A minibinder against an Actinomycetes glutaredoxin family protein

The binder, 84 residues long, covers a surface with two parts on a glutaredoxin family protein from an Actinomycetes bacterium. One is the target's C-terminal tail, which pairs with the binder's first strand. The other is a patch of the folded body, met mainly by the binder's helix. All structures and outcomes here are computed, with each effect judged from a predicted interface and none measured in a laboratory.

Target sequence: MRVVSLYVGRDCHLCDIARSALGRLAEQERFVIDEIDITAVPALEAVYREWIPVVEVDRERISVYRVEEEPLLAHLRKAPLGDVTMSADPRSL

Starting binder: GKWLPFTINFDGKTFNAKAVKLKDGKLLVIVTDENGNTSEWILDSKKITATLKDHDSKIPKEDLEELEVYLRLALIQILIKQAQ

Predicted starting complex, target first:
Amino acid sequence: MRVVSLYVGRDCHLCDIARSALGRLAEQERFVIDEIDITAVPALEAVYREWIPVVEVDRERISVYRVEEEPLLAHLRKAPLGDVTMSADPRSL
Amino acid sequence: GKWLPFTINFDGKTFNAKAVKLKDGKLLVIVTDENGNTSEWILDSKKITATLKDHDSKIPKEDLEELEVYLRLALIQILIKQAQ
Repeated sequence: MRVVSLYVGRDCHLCDIARSALGRLAEQERFVIDEIDITAVPALEAVYREWIPVVEVDRERISVYRVEEEPLLAHLRKAPLGDVTMSADPRSL
Repeated sequence: GKWLPFTINFDGKTFNAKAVKLKDGKLLVIVTDENGNTSEWILDSKKITATLKDHDSKIPKEDLEELEVYLRLALIQILIKQAQ
């Protein structure tokens, strides 16, 4: 199951629009949405805040500010490039 | 410190990695390829970067370039989980 990452912040109207758009696409295409609130991690906020909402798949940024359906679907139809698998809970660090 | 094991896969290759937190809050990561060759990395949790510090000379440059990307992704996954 492919995973689409949606990076969002607080008080972000464009993020609300993007969330709804991805939700509708996920009803018709096989993927899971991983919504990441950048305000929970200061380092993510510093990197992403000027671009939110950001849509990423694998290690590629697909779009910023809005969901772009055709680029997203085209990317999801490709084979996954690689992955990272955690075998233990990283909260133990 | 306690080491966190994880796996990176790309191009049909498997890399076994382990991370430990350093005193300054950065992570030290040791990556071992399928041939037993190792590379050593420092992950900066504030800049969200992965920096190669040392490696066996037999490791292809192309693999090191890809590992940098996946180590950065691993760092993001770790940071998100730790914030939960």

Each mutant is made from the running best and compared with it. Replacements are always in the binder.

Mutant 1. The form with K to I at position 81 is predicted to grip the target about as tightly. In the binder's helix, the lysine rests against target P90, and isoleucine keeps that contact while adding target R91. The positive charge seems dispensable, and the starting design remains the running best.

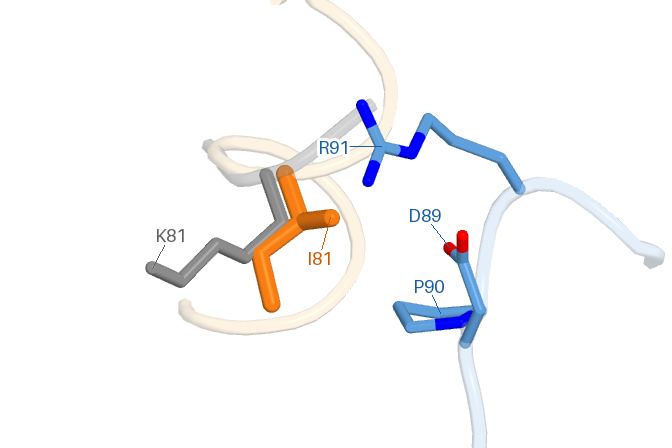
K to I at position 81 beside target D89, P90 and R91, with the old side chain gray, the new one orange and target residues blue. These views use one predicted model apiece and draw its polar contacts as dashes; a bond that most other predictions lack is treated as absent in the text.

Mutant 2. According to the structural model, L to E at position 73 increases binding. Leucine at this helix position lies against target V84. Glutamate preserves the contact and also reaches target R59, forming a salt bridge. Its carbon stem and charged tip probably suit this junction of nonpolar and basic surface. E73 is carried forward.

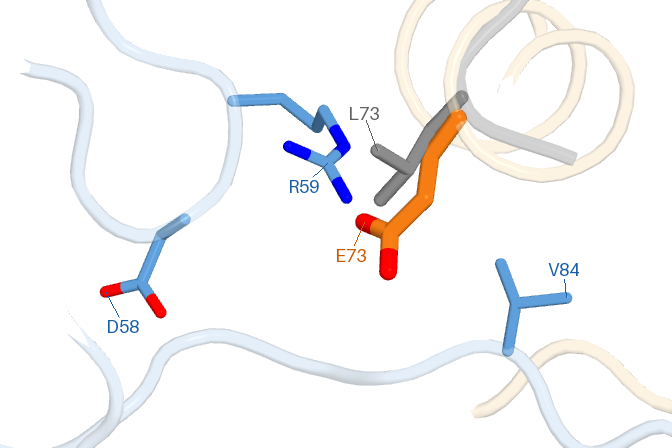
L to E at position 73, with target D58, R59 and V84.

Mutant 3. The model suggests that K to I at position 81, now alongside E73, leaves affinity about where it was. Both side chains touch target P90 and R91. Isoleucine removes a positive charge near R91, but elsewhere binder E73 loses its salt bridge, so the effects may cancel. The lysine stays.

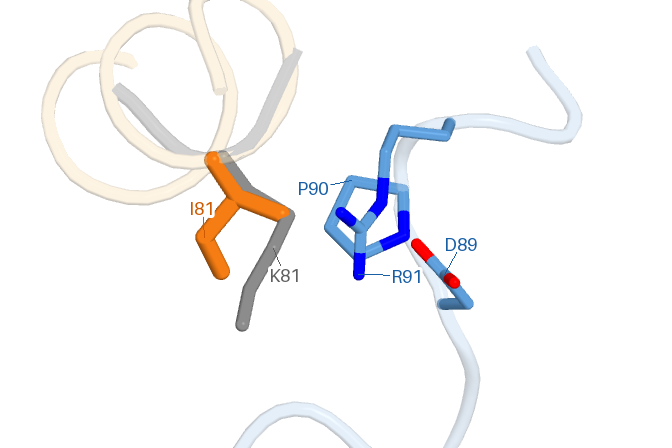
K to I at position 81, with target D89, P90 and R91.

Mutant 4. Predicted binding after A to W at position 19 is much weaker. The alanine, in the binder's second strand, only grazes target L93. With tryptophan the model cannot place the binder reliably, so there are no new contacts to read. The large ring may crowd the binder's fold or the target's tail, and it is dropped.

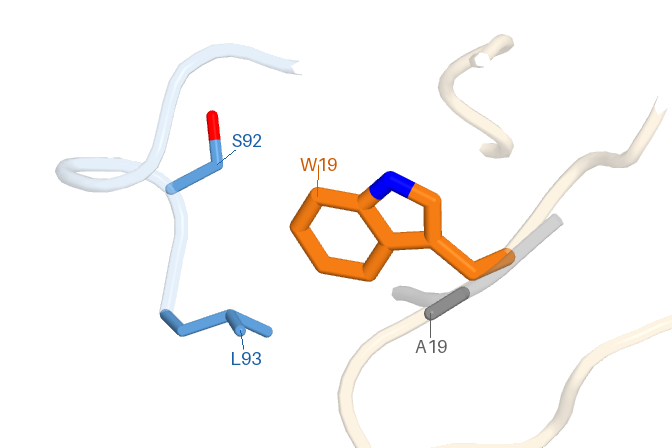
A to W at position 19, with target S92 and L93.

Mutant 5. With V to A at position 29 and V to P at position 69, the binder's hold is expected to tighten greatly. Position 29, in the third strand, has no consistent target contact either way. In the helix, proline settles against target R59, which valine only brushed, and elsewhere binder P5 pairs backbones with target S87. Proline's rigidity may help seat the helix, but the two effects cannot be separated. Both replacements enter the running best.

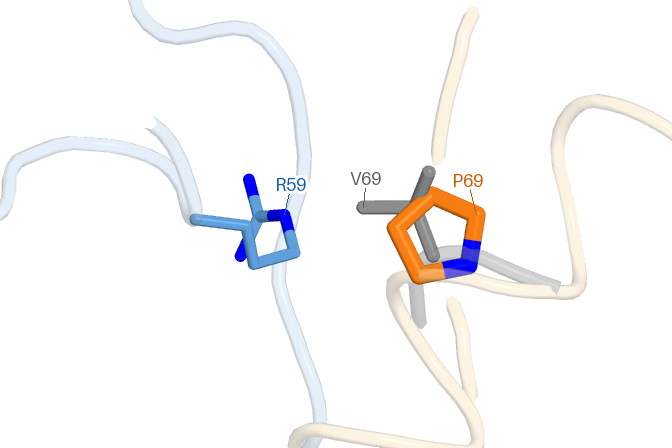
V to P at position 69, with target R59.

Mutant 6. The form with P to V at position 5 and I to R at position 76 is predicted to grip far less tightly. In the first strand, valine keeps proline's contacts with target S87 but loses target A88. In the helix, arginine touches target L44 as isoleucine did, but brings a charge to a nonpolar spot. Either change could be responsible, and neither is kept.

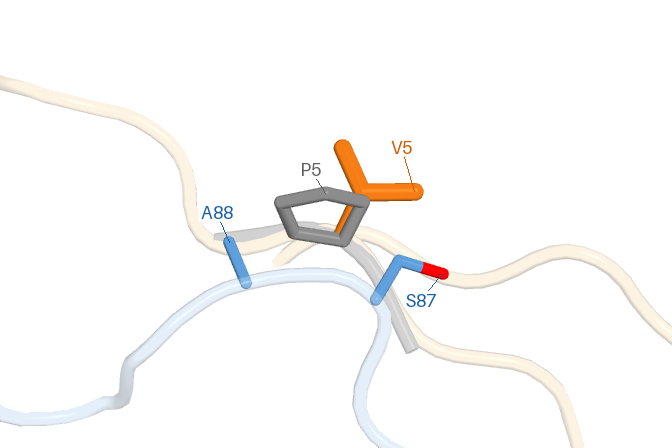
P to V at position 5, with target S87 and A88.

Mutant 7. According to the model, P to Q at position 5 with D to M at position 11 leaves binding essentially unaffected. Glutamine retains the backbone hydrogen bond to target S87 while giving up the packing against S87 and A88. Loop position 11 skims target L81 before and after. Proline's packing therefore appears nonessential, and the running best is unchanged.

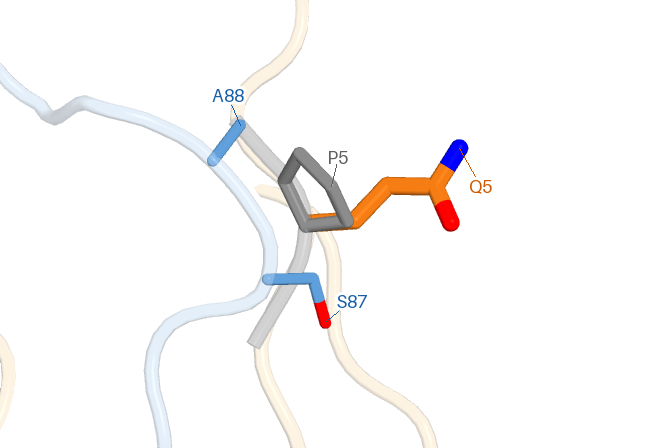
P to Q at position 5, with target S87 and A88.

Mutant 8. The model suggests that F to S at position 10 with E to K at position 68 leaves affinity higher than before. In the first strand, phenylalanine grazes target L81 and G82, and serine only L81. Helix position 68 makes no lasting target contact in either form. New hydrogen bonds appear elsewhere, from binder R72 to target Y48 and from binder Q77 to the backbone of target V84, so the benefit may be indirect. Both replacements are carried forward.

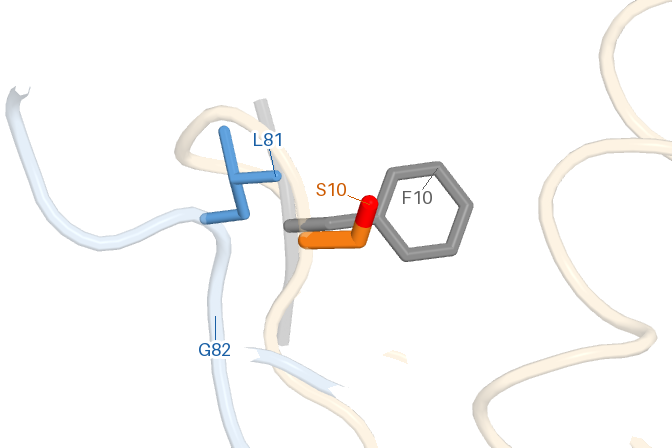
F to S at position 10, with target L81 and G82.

Mutant 9. Computed binding after Y to V at position 70 is much weaker. From the helix, tyrosine spans target R59, G82, D83 and V84 and hydrogen-bonds to the backbone of target L81. Valine reaches only R59, and the side-chain hydrogen bonds of binder N9 and Q77 to the target also disappear. The ring and hydroxyl probably pin the tail in place. Tyrosine is retained.

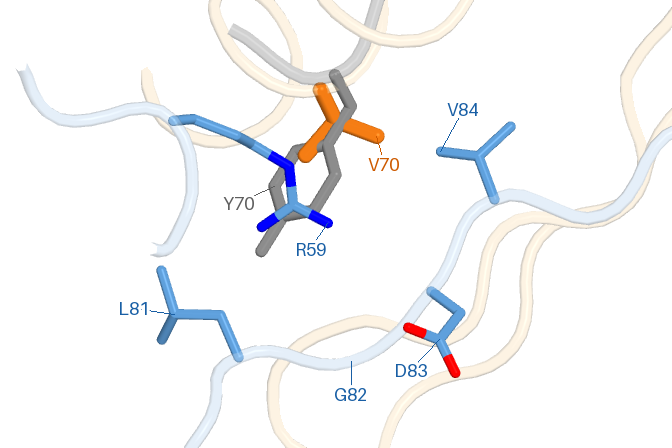
Y to V at position 70, with target R59, L81, G82, D83 and V84.

Mutant 10. Given N to E at position 9 and L to A at position 79, the predicted hold loosens sharply. Glutamate keeps the strand's backbone pairing with target D83 but trades asparagine's additional hydrogen bond for an approach between like charges. In the helix, alanine scarcely reaches target V41, which leucine covered. Repulsion and lost packing may both contribute, and the pair is discarded.

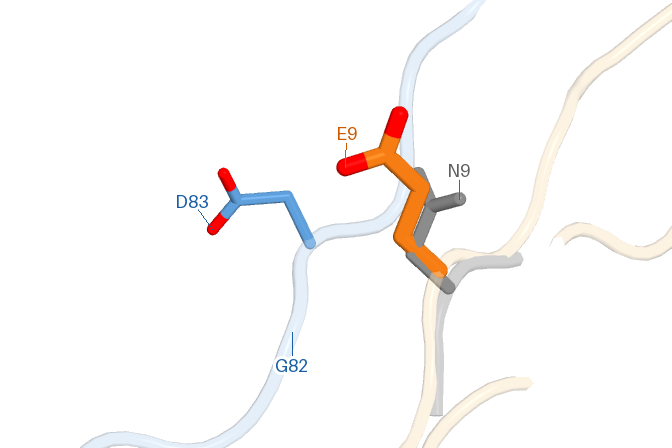
N to E at position 9, with target G82 and D83.

Mutant 11. The form with E to R at position 73 is modelled as gripping far less tightly. Arginine still touches target V84 but leaves R59, contacting target V3 and forming a salt bridge with target D34. Binder Y70 also loses R59, and binder R72 loses target Y48. The new ion pair apparently cannot repay the disruption around R59, so glutamate stays.

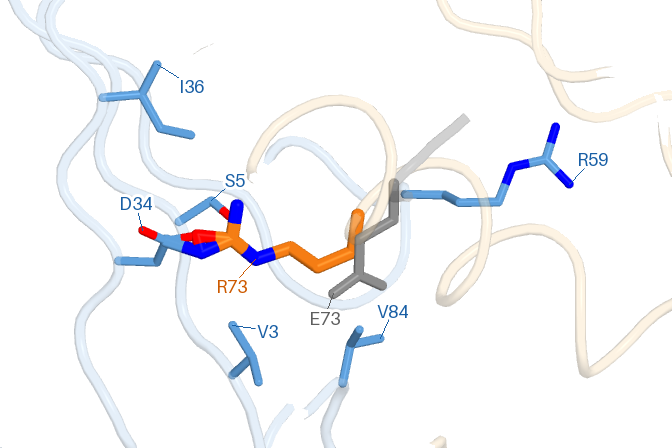
E to R at position 73, with target V3, S5, D34, I36, R59 and V84.

Mutant 12. According to the model, K to P at position 47 with E to I at position 73 greatly decreases binding. Proline loses the loop lysine's faint contact with target V47, and the adjacent binder I48 parts from target L44. Isoleucine keeps target V84 but loses the packing and salt bridge with R59. This fits a preference for glutamate, although the proline may share the blame. Neither is adopted.

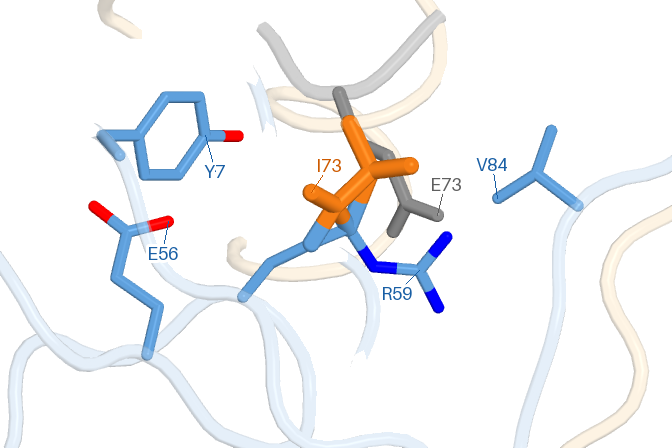
E to I at position 73, with target Y7, E56, R59 and V84.

Mutant 13. The model suggests that T to S at position 7 with P to V at position 69 leaves affinity far lower. Serine keeps the first strand's backbone bond to target T85, and valine, like proline, lies against target R59. The contacts do not explain the drop, though threonine's strand preference or proline's rigidity may matter. The running best stands.

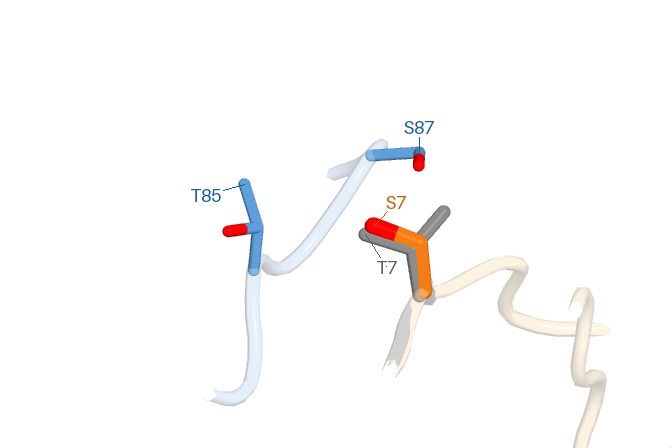
T to S at position 7, with target T85 and S87.

Mutant 14. Predicted binding after P to I at position 5 and K to I at position 81 is weaker. Position 5 keeps target S87 and loses A88, while position 81 keeps target P90 and R91. Since I81 alone was neutral in earlier designs, suspicion falls on I5. Glutamine also lost A88 without evident cost, so the β-branching shared by isoleucine and valine may be the difficulty. The pair is set aside.

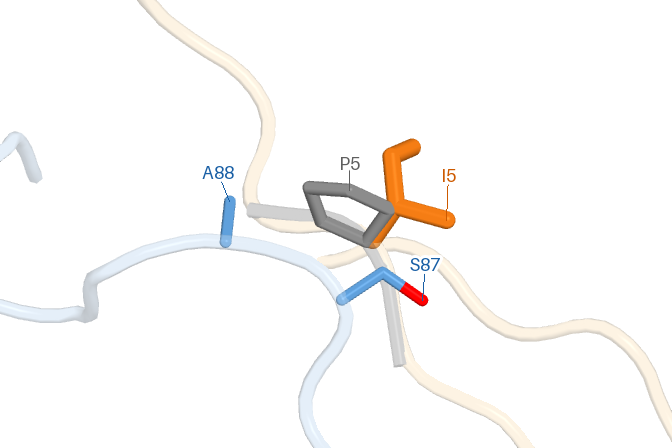
P to I at position 5, with target S87 and A88.

Mutant 15. With A to D at position 19 and L to I at position 79, the hold is expected to loosen considerably. Isoleucine maintains leucine's contact with target V41. Aspartate loses alanine's slight touch on target L93, while binder L4 and P5 come away from target A88. Together with the tryptophan result, this hints that position 19 needs a small, uncharged residue, though I79 may contribute. Neither is kept.

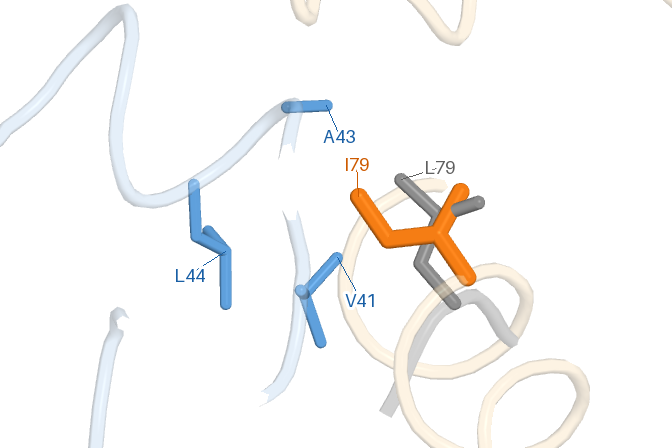
L to I at position 79, with target V41, A43 and L44.

Mutant 16. The form with K to F at position 21 and I to Y at position 80 is predicted to grip less tightly. In the second strand, phenylalanine loses lysine's marginal contact with target L93. In the helix, tyrosine keeps target I36 and exchanges L44 for D37 and A40, hydrogen-bonding to the D37 backbone. Binder L4 meanwhile loses target A88, P90 and L93. The lost nonpolar packing plausibly outweighs the new bond, and both replacements are dropped.

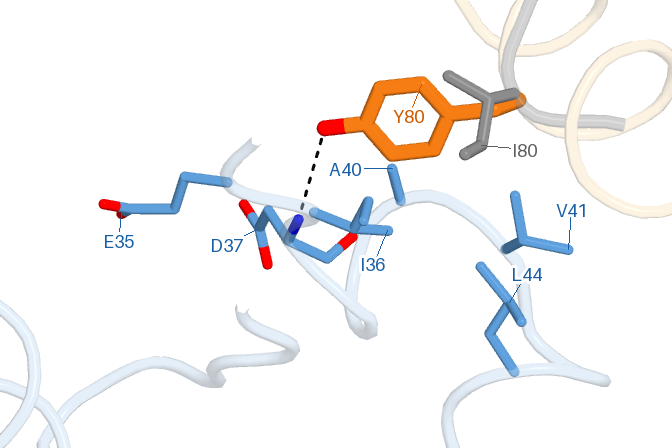
I to Y at position 80, with target E35, I36, D37, A40, V41 and L44.

The best design overall is mutant 8, which carries S10, A29, K68, P69 and E73. It is predicted to bind far better than the starting design, and its interface is modelled with confidence.

Final binder: GKWLPFTINSDGKTFNAKAVKLKDGKLLAIVTDENGNTSEWILDSKKITATLKDHDSKIPKEDLEELKPYLREALIQILIKQAQ

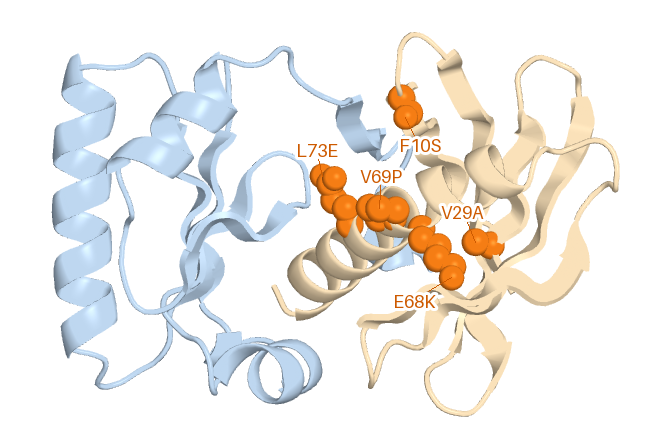
The whole final complex, with the target pale blue, the binder pale orange and side chains that differ from the start as orange spheres.

The predictions favor a binder whose first strand pairs with target D83, T85 and S87 through positions 9, 7 and 5, with a neutral hydrogen-bonding side chain facing D83. The clearest side-chain preferences are tyrosine at 70, lying across the start of the tail, and glutamate at 73, joining target V84 and R59. Proline at 69 is also favored, although it is never tested alone.

Nonpolar side chains carry much of the remaining modelled interface. Binder L4, F6, L27 and I78 hold the tail from target M86 to L93, while binder I48, I76, L79 and I80 cover target I36, V41, A43, L44 and V47. Binder position 81 accepts either lysine or isoleucine.

The predictions argue against valine at 70, arginine at 73 and tryptophan at 19. Less certainly, since these come from paired replacements, they discourage acids at 9 and 19, β-branched residues at 5, isoleucine at 73, and added charge, added bulk or lost packing at 76, 79 and 80.